The target is an AcrR family transcriptional regulator from Allocatelliglobosispora scoriae, possibly a single domain of the full protein. Its binding site is almost entirely helical, and the starting design is a helical minibinder of 93 residues.

Target sequence: MDEIAELSGVSKPMVYAYLGTKDELFVACLNREAGRLLESVAGVIDPTLPPDQQLWRGLRAFFAYVGAHRDGWAVLYRQARSSEPFATELALMRRRMVDVIAEKLAAALEAEGRKVGEDELVTMAFALVGAGESLADRLADSPDEDPERTATRMMNAVWLGAGQLLHGEKWRPAPPAPEAAP

Starting design: MDEEEIRRLVRFIRRLLDDYRDNPRAIRFLAEQLRELDAEERRELLRKIADALSDDEDEEERRRARRIIEEMDDEESRRFVRIVEEVVEEYLQ

This is the structural model for those sequences.
């Protein structure tokens, strides 16, 4: 390697750095943007507040950030999710958000003296993240859409279900009807 | 920073932007990143750009570009960002 690189006039580190550095630059920008999004949301969470107020603060911060950085969302979180190495990095961040939300839901239930299965909480967290991502994609493509209205409408759509679950309510499919008695 | 140094750095930025010419949202995102960074973060990002793109030049040209970026003061860094924004507008036409 040493004699060949010297004779060719190209060092091994310089060739390696060129081939990898374009992706590393884009990954660094992705990580910076994702970190700023997470800090924006985490910075407004107050665990002493009721669960609906914690969810509201998080949703408001999330959609406010997306609304101020629509191109960043479109490029980094929506488009890059299908391309390695970005897809793996974003999937890890998405899973961390799911885990944090599930932990918040568990803490809210424990404060009310109730327990719900861990799988059910994780399922709810996945649903919240998925809904947030879908609405963020719409917001990023809609320059005139108001981020706070998006957050309020998502809160209205999901809190009745989440609030009912926190109070022990569960939707269940109806059992098959028995034959009617005469 | 003299006119030749500016042309050298602009050439490096144009080569980066060429990779994204079919993705105007990515081009706008990169310009936003440069505007929102503080002076030290901007220099660090520009150093990475120069390292990534200098491999097409001889080693002396690469070292010269990196030295120019590392020796920028805050006013020169802001001026360069304004120049990059003008180049970005050309790509968004």
């Amino acid at each position: 390697m040493d004699e060949i690189a010297e004779l060719s006039g190209v060092s091994k580190p310089m060739v390696y750095a060129y081939l990898g550095t374009k992706d590393e630059l884009f990954v660094a920008c992705l990580n910076r943007e994702a970190g700023r999004l997470l800090e924006s949301v985490a910075g407004v969470i107050d665990p002493t507040l009721p669960p609906d107020q914690q969810l509201w603060r998080g949703l408001r911060a999330f959609f406010a950030y997306v609304g101020a950085h629509r191109d960043g969302w479109a490029v980094l979180y929506r488009q890059a999710r299908s391309s390695e190495p970005f897809a793996t990095e974003l999937a890890l961040m998405r899973r961390r958000m799911v885990d944090v939300i599930a932990e918040k839901l568990a803490a809210a239930l424990e404060a009310e003296g109730r327990k719900v299965g861990e799988d059910e909480l994780v399922t709810m967290a996945f649903a919240l993240v998925g809904a947030g991502e879908s609405l963020a994609d719409r917001l990023a493509d809609s320059p005139d859409e108001d981020p706070e209205r998006t957050a309020t409408r998502m809160m209205n759509a999901v809190w009745l279900g989440a609030g009912q679950l926190l109070h022990g309510e569960k939707w269940r499919p109806a059992p098959p009807a028995p034959e009617a008695a005469p | 920073m003299d006119e030749e140094e500016i042309r050298r750095l602009v050439r490096f930025i144009r080569r980066l932007l060429d990779d994204y010419r079919d993705n105007p949202r990515a081009i706008r995102f990169l310009a936003e990143q440069l505007r929102e960074l503080d002076a030290e973060e901007r220099r660090e990002l520009l150093r990475k750009i120069a390292d990534a793109l200098s491999d097409d030049e001889d080693e002396e040209e690469r070292r010269r570009a990196r030295r120019i970026i590392e020796e920028m003061d805050d006013e020169e860094s802001r001026r360069f960002v304004r120049i990059v924004e003008e180049v970005v507008e050309e790509y968004l036409q």

The site includes the target's hydrophobic L25, F26, C29, V75 and L76, along with charged residues such as K22, R32, R36, D71 and D141. All structures and effects on binding described here are computed, and none has been measured in a laboratory. Each round applies swaps to the incumbent, the best design so far, and swap positions always refer to the binder.

Round 1 swaps E to M at position 32, E to Y at position 36 and D to W at position 56. The binder's E32 grazes target A68 and H69, its E36 forms a salt bridge with target R36, and its D56 has no steady contact. The variant is expected to be a weaker binder. It has no reliable pose, so the cause is uncertain, although removing the salt bridge may contribute.

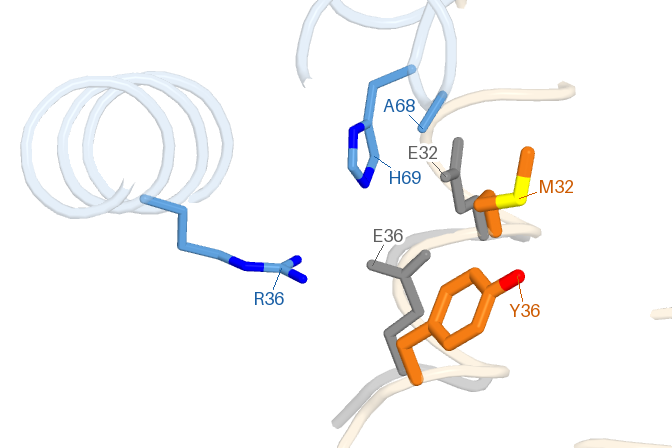
E to Y at position 36 and E to M at position 32 are overlaid on the earlier pose near target R36, A68 and H69, with old side chains gray, new ones orange and target residues blue. The close-ups each come from a single predicted structure, whose polar contacts are dashed; only those that persist from model to model count as bonds in the text.

Round 2 changes R to Y at position 28, L to Q at position 37 and D to S at position 55. In the second helix, the binder's R28 packs against target D71 and pairs with its charge. Binder L37 and D55 lie in loops, the first resting on target R32 and the second brushing target M14 and A17. Predicted binding is reduced. The variant cannot be placed with confidence, and one possible reason is that tyrosine offers D71 no positive charge.

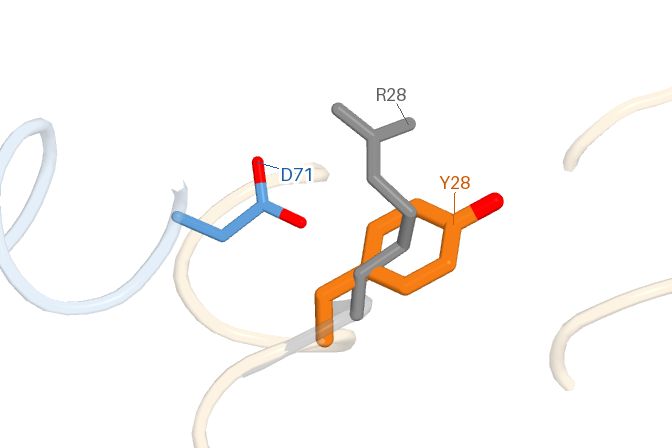
R to Y at position 28 is overlaid on the earlier pose beside target D71.

Round 3 combines R to M at position 28, the partner of target D71, with A to V at position 52, where the third helix meets target T21. The result is a predicted loss, again without a dependable pose. Methionine is long and flexible like arginine but uncharged, and valine may crowd T21, so either could be responsible.

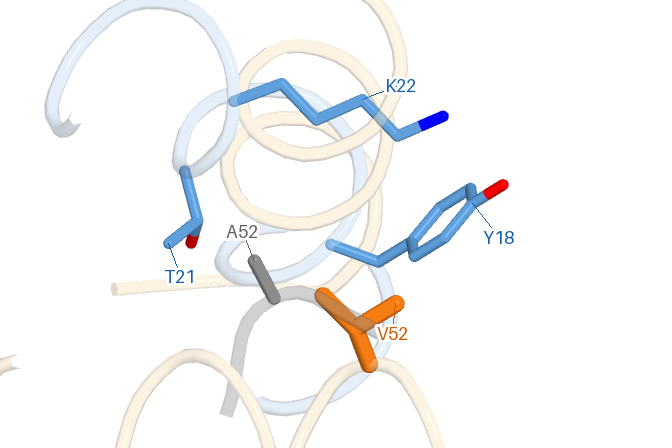
A to V at position 52 is overlaid on the earlier pose near target Y18, T21 and K22.

Round 4 swaps F to V at position 29, I to T at position 49 and D to K at position 55. The binder's F29 lies against target C29, E33, G72 and L76, its I49 touches target L25, and its D55 is at the fringe. The combination is predicted to be harmful. No trustworthy pose emerges, plausibly because smaller side chains at 29 and 49 cover less of the hydrophobic surface.

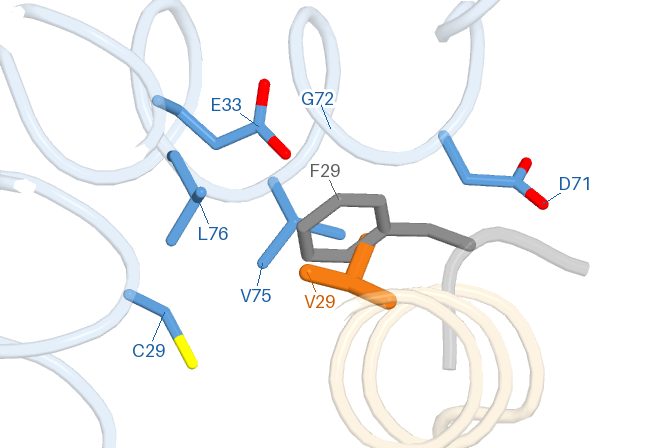
F to V at position 29 is shown with target C29, E33, D71, G72, V75 and L76.

Round 5 makes a single swap, R to F at position 8, a first-helix residue with no steady target contact. Predicted binding is essentially unchanged, and the starting design remains the incumbent. The phenylalanine does not engage the target either, which probably explains the indifference.

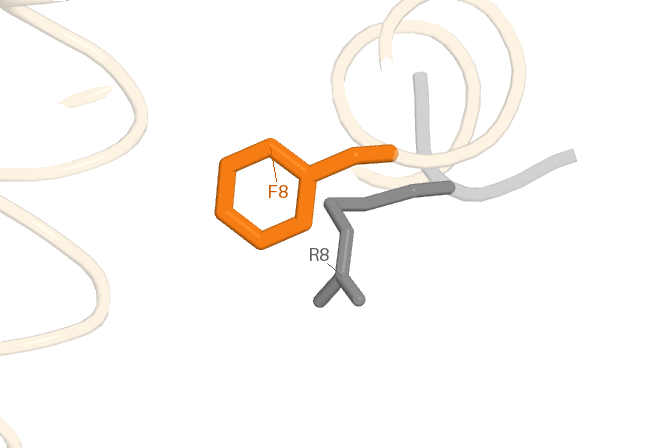
R to F at position 8 is shown, with no target residue near enough to draw.

Round 6 changes Y to E at position 20, A to P at position 26 and Q to Y at position 33. The original residues respectively pack against target F26, touch target V75 and hydrogen-bond to target R32 and E33. This variant is inferior by the score, and its placement is uncertain. Proline tends to disrupt a helix and glutamate is a poor partner for an aromatic ring, but the effects cannot be separated.

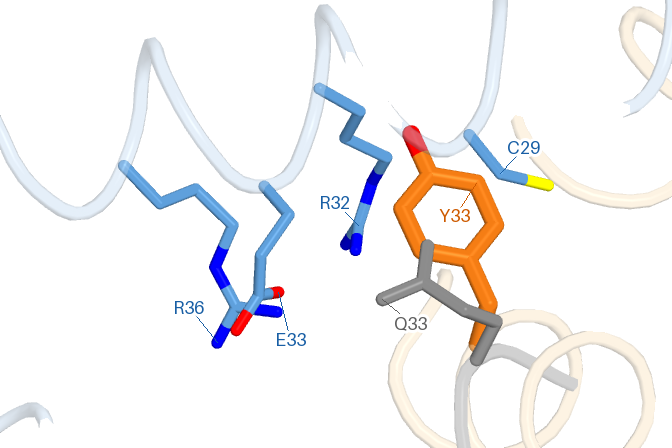
Q to Y at position 33 is overlaid on the earlier pose near target C29, R32, E33 and R36.

Round 7 swaps Y to A at position 20, Q to Y at position 33 and F to L at position 80. The first two are the contacts with target F26 and with target R32 and E33, while the binder's F80 has no steady partner on the target. A weaker binder is expected, and the pose is unresolved. As in round 6, the ring at 20 is removed and a bulky one appears at 33, so either shared feature might matter.

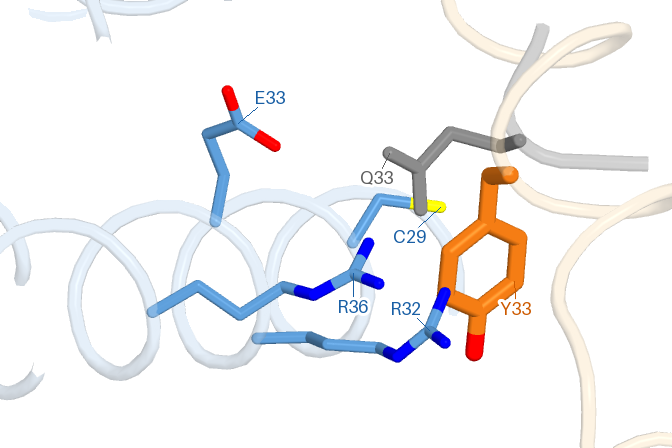
Q to Y at position 33 is shown with target C29, R32, E33 and R36.

Round 8 pairs R to H at position 28, which removes the arginine facing target D71, with D to W at position 55, near target M14 and A17. Predicted binding is reduced, with no reliable pose. Tyrosine, methionine and the mostly neutral histidine at 28 have each accompanied a loss, which suggests that the salt bridge matters. None was tested alone, however, and every variant altered at 55 also fares worse.

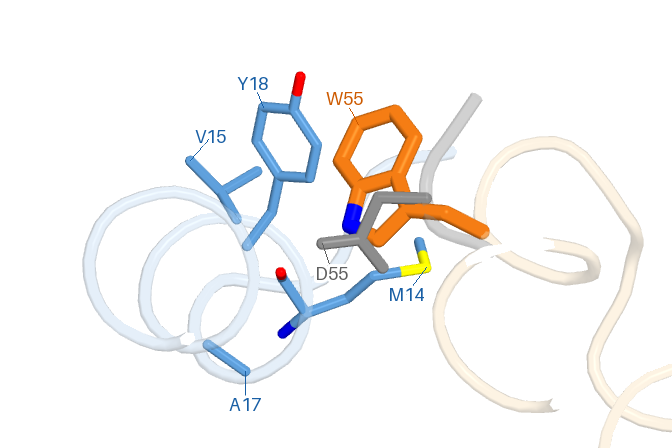
D to W at position 55 is overlaid on the earlier pose near target M14, V15, A17 and Y18.

Round 9 swaps A to V at position 26, E to Q at position 32 and L to A at position 37. The old residues respectively touch target V75, graze target A68 and H69, and rest on target R32. The outcome is a large predicted gain, and this variant becomes the incumbent.

The binder's V26 now reaches target F26, its Q32 hydrogen-bonds to the backbone of target A68 and lies against H69, and its A37 only skims target R32. Elsewhere, binder E36 gains a hydrogen bond to target H69, binder K48 meets target L25 as L45 leaves it, and binder A52 touches target K22. Valine plausibly fills hydrophobic space, while glutamine can donate a hydrogen bond that a charged glutamate cannot. The credit belongs to the three swaps together.

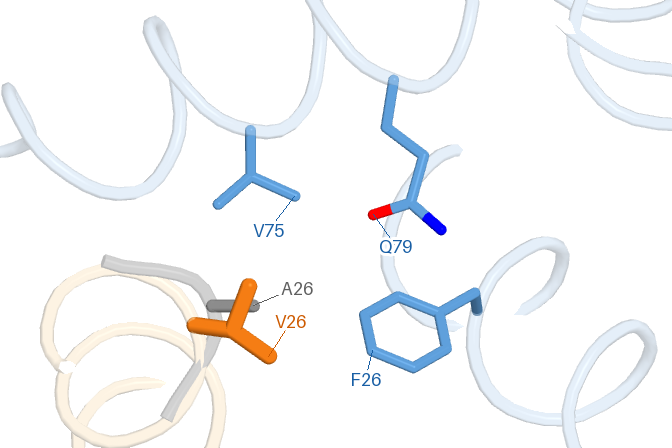
A to V at position 26 is shown with target F26, V75 and Q79.

Round 10 changes L to F at position 16, where the first helix packs against target L25. The swap is predicted to be helpful and is carried forward. Phenylalanine keeps the L25 contact and adds target K22, probably because its broad ring can also cover the hydrocarbon portion of the lysine.

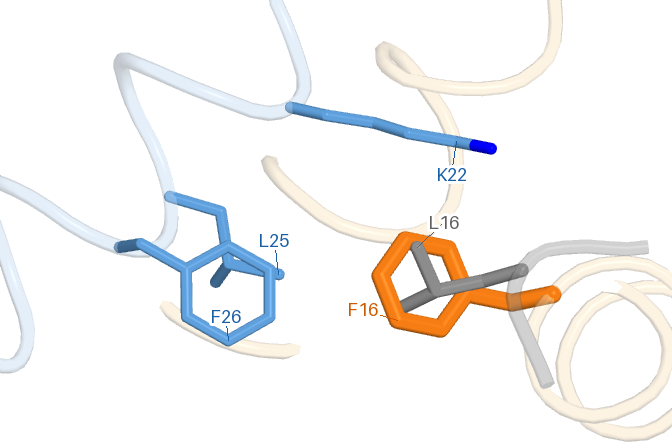
L to F at position 16 is shown with target K22, L25 and F26.

Round 11 swaps E to M at position 36, E to M at position 41 and L to I at position 45. The binder's E36 hydrogen-bonds to target H69, its E41 forms salt bridges with target R32 and R36, and its L45 now leans on target R32. Predicted binding is sharply reduced.

The methionines offer only packing, M36 against target R36 and H69 and M41 against target R32, while I45 scarcely reaches target L25. The binder's K48 also loses target A28, and its I49 loses target L25. Removing acidic partners from the two arginines' surroundings is a likely cause, although looser packing of the third helix may share the blame.

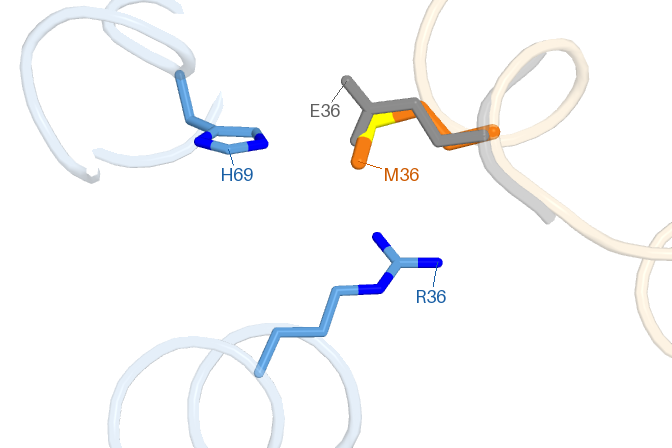
E to M at position 36 is shown with target R36 and H69.

Round 12 tests Q to A at position 33, where the glutamine touches target C29 and hydrogen-bonds to target E33. The swap is predicted to be harmless but brings no gain, so the incumbent stays. Alanine makes only glancing contact with target R32, and the binder's F29 picks up target E33. The glutamine's hydrogen bond appears dispensable, perhaps because water can replace it.

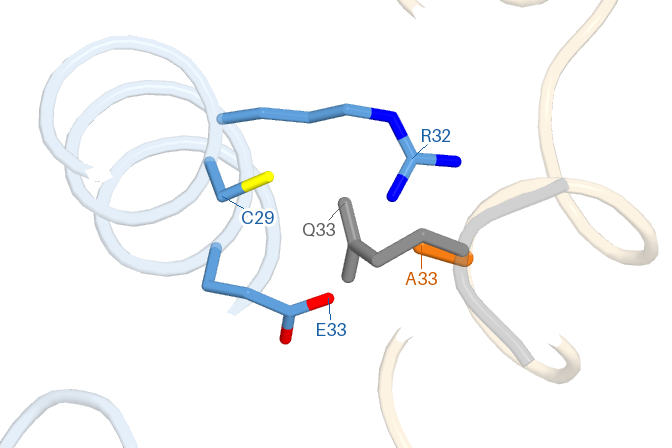
Q to A at position 33 is shown with target C29, R32 and E33.

Round 13 swaps K to L at position 48 and S to Q at position 77. The lysine lies across target L25 and A28, and the serine has no steady contact. Predicted binding is about the same, and neither swap is kept. Leucine retains target L25 and trades A28 for E24, while the glutamine remains unengaged. Position 48 seems to contribute mainly hydrocarbon surface, which both lysine and leucine supply.

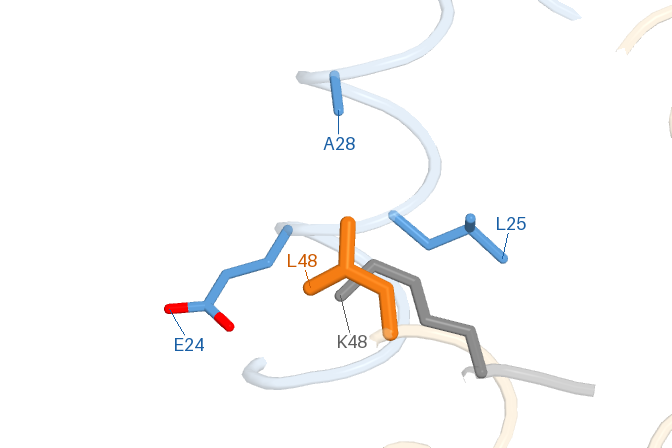
K to L at position 48 is shown with target E24, L25 and A28.

Round 14 changes Q to N at position 33, next to target C29 and E33, and L to W at position 45, which rests on target R32. The variant is expected to be a weaker binder. Asparagine touches target C29 and R32 and hydrogen-bonds to the latter, while tryptophan packs against target L25 instead of R32. Since position 33 tolerates alanine, the bulky tryptophan is the likelier cause, though it is not isolated.

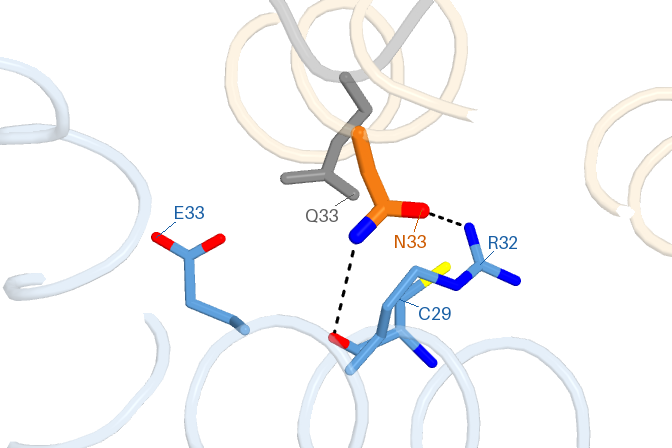
Q to N at position 33 is shown with target C29, R32 and E33.

Round 15 swaps L to A at position 53, in the third helix, and E to R at position 89, in the fifth. Neither old residue steadily touches the target. The variant is superior by the score and becomes the incumbent. The new residues make no steady contact either, although the binder's F16 now also reaches target F26. A small shift in helix packing is possible, but the contacts do not establish the cause.

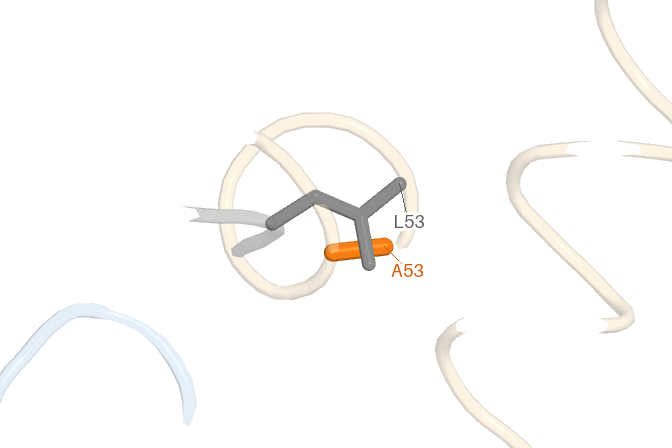
L to A at position 53 is shown, with no target residue close enough to include.

Round 16 makes one swap, I to W at position 49, where isoleucine sits against target L25. It gives a predicted loss. Tryptophan still touches L25 and the binder's D19 gains packing against target K22, but binder F16 loses target F26 and binder Q33 loses target C29. The large ring probably nudges the surrounding helices out of position.

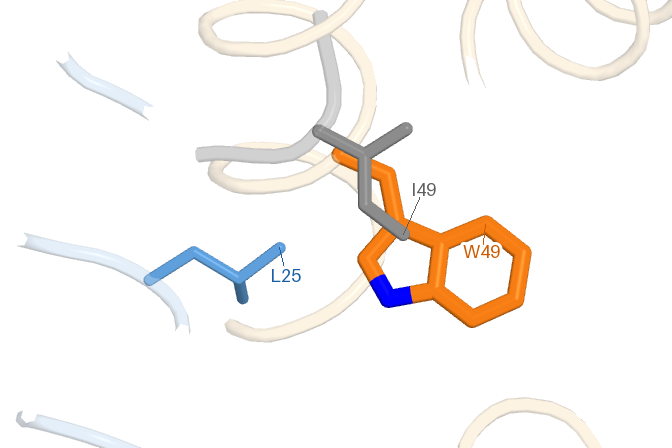
I to W at position 49 is shown with target L25.

Round 17 swaps V to L at position 26 and Q to R at position 32. In the incumbent, the valine contacts target F26 and V75, and the glutamine hydrogen-bonds to the backbone of target A68. The variant is expected to be a much weaker binder.

Both new residues keep those contacts, and the arginine also packs against and hydrogen-bonds to target H69. However, the binder's E36 loses its own bond to H69, and its F29 gives up target F26 and D71 while gaining E33. Leucine may be too large beside that ring, or arginine may displace E36. Extra contacts at a swapped position can evidently come at a cost to its neighbours.

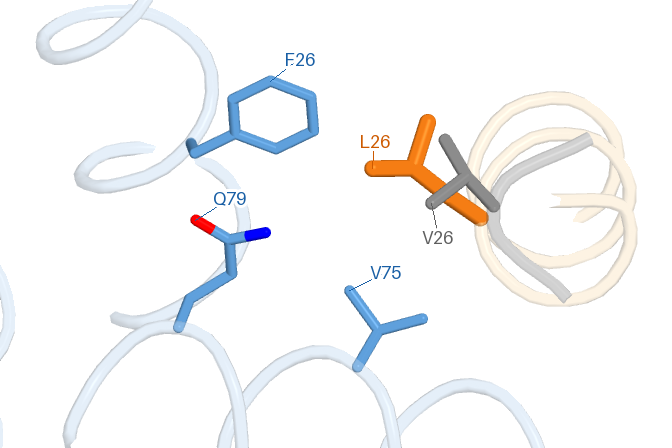
V to L at position 26 is shown with target F26, V75 and Q79.

Round 18 combines Q to A at position 33, K to L at position 48 and Y to L at position 91. The glutamine touches target C29 and hydrogen-bonds to target R32 and E33, the lysine covers target L25 and A28, and the tyrosine has no steady contact. Predicted binding is effectively unchanged, and the incumbent stands.

Alanine again skims target R32, the leucine at 48 meets target E24 and L25, and position 91 stays unengaged. Binder F29 gains target E33 and binder L30 gains target F26, while binder F16 loses F26 and binder E41 loses its salt bridge to target R36. These changes may roughly cancel.

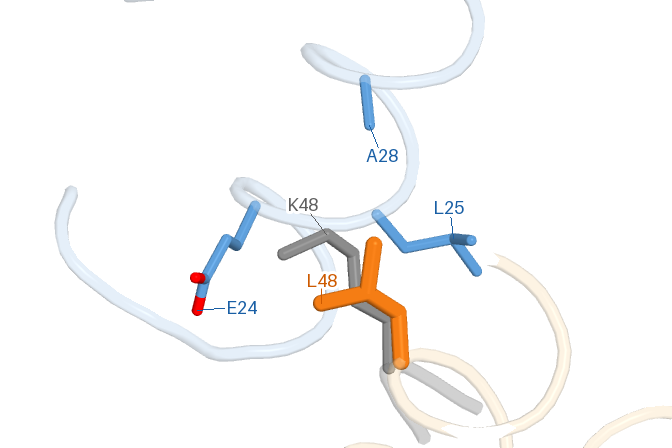
K to L at position 48 is shown with target E24, L25 and A28.

The best design overall is the incumbent from round 15, which carries F16, V26, Q32, A37, A53 and R89. It is expected to be a far stronger binder than the start, and its interface is modelled with confidence.

Final design: MDEEEIRRLVRFIRRFLDDYRDNPRVIRFLAQQLREADAEERRELLRKIADAASDDEDEEERRRARRIIEEMDDEESRRFVRIVEEVVREYLQ

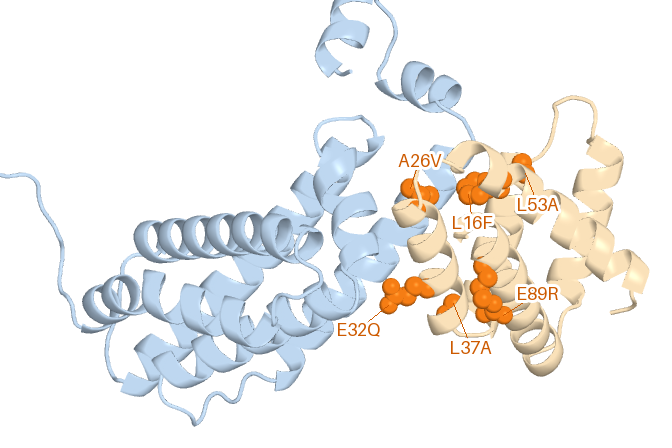
The whole final complex is shown with the target pale blue, the binder pale orange and the side chains that differ from the start as orange spheres.

The predictions favor a closely fitted hydrophobic centre. Binder F29 spans target F26, C29, D71, G72, V75 and L76, with V26 and Y20 also meeting target F26. Phenylalanine at 16 covers target K22, L25 and F26, and a medium-sized isoleucine at 49 suits target L25. Only the preferences at 16 and 49 rest on single swaps.

Around this centre, the favored design matches the target's polar groups. Binder R28 pairs with target D71, as does the untested R25, which also reaches target D141 and the backbone of R70 and A140. Acidic binder residues serve the basic ones, with D19 at target K22 and E41 at target R32 and R36. Binder Q32 hydrogen-bonds to the backbone of target A68, and binder E36 to target H69. Position 33 tolerates alanine and position 48 tolerates leucine.

The predictions disfavor tryptophan at 49. With less certainty, because the swaps came in groups, they also disfavor tryptophan at 45, tyrosine at 33, leucine at 26 together with arginine at 32, loss of the rings at 20 and 29, and removal of the charges at 28, 36 and 41.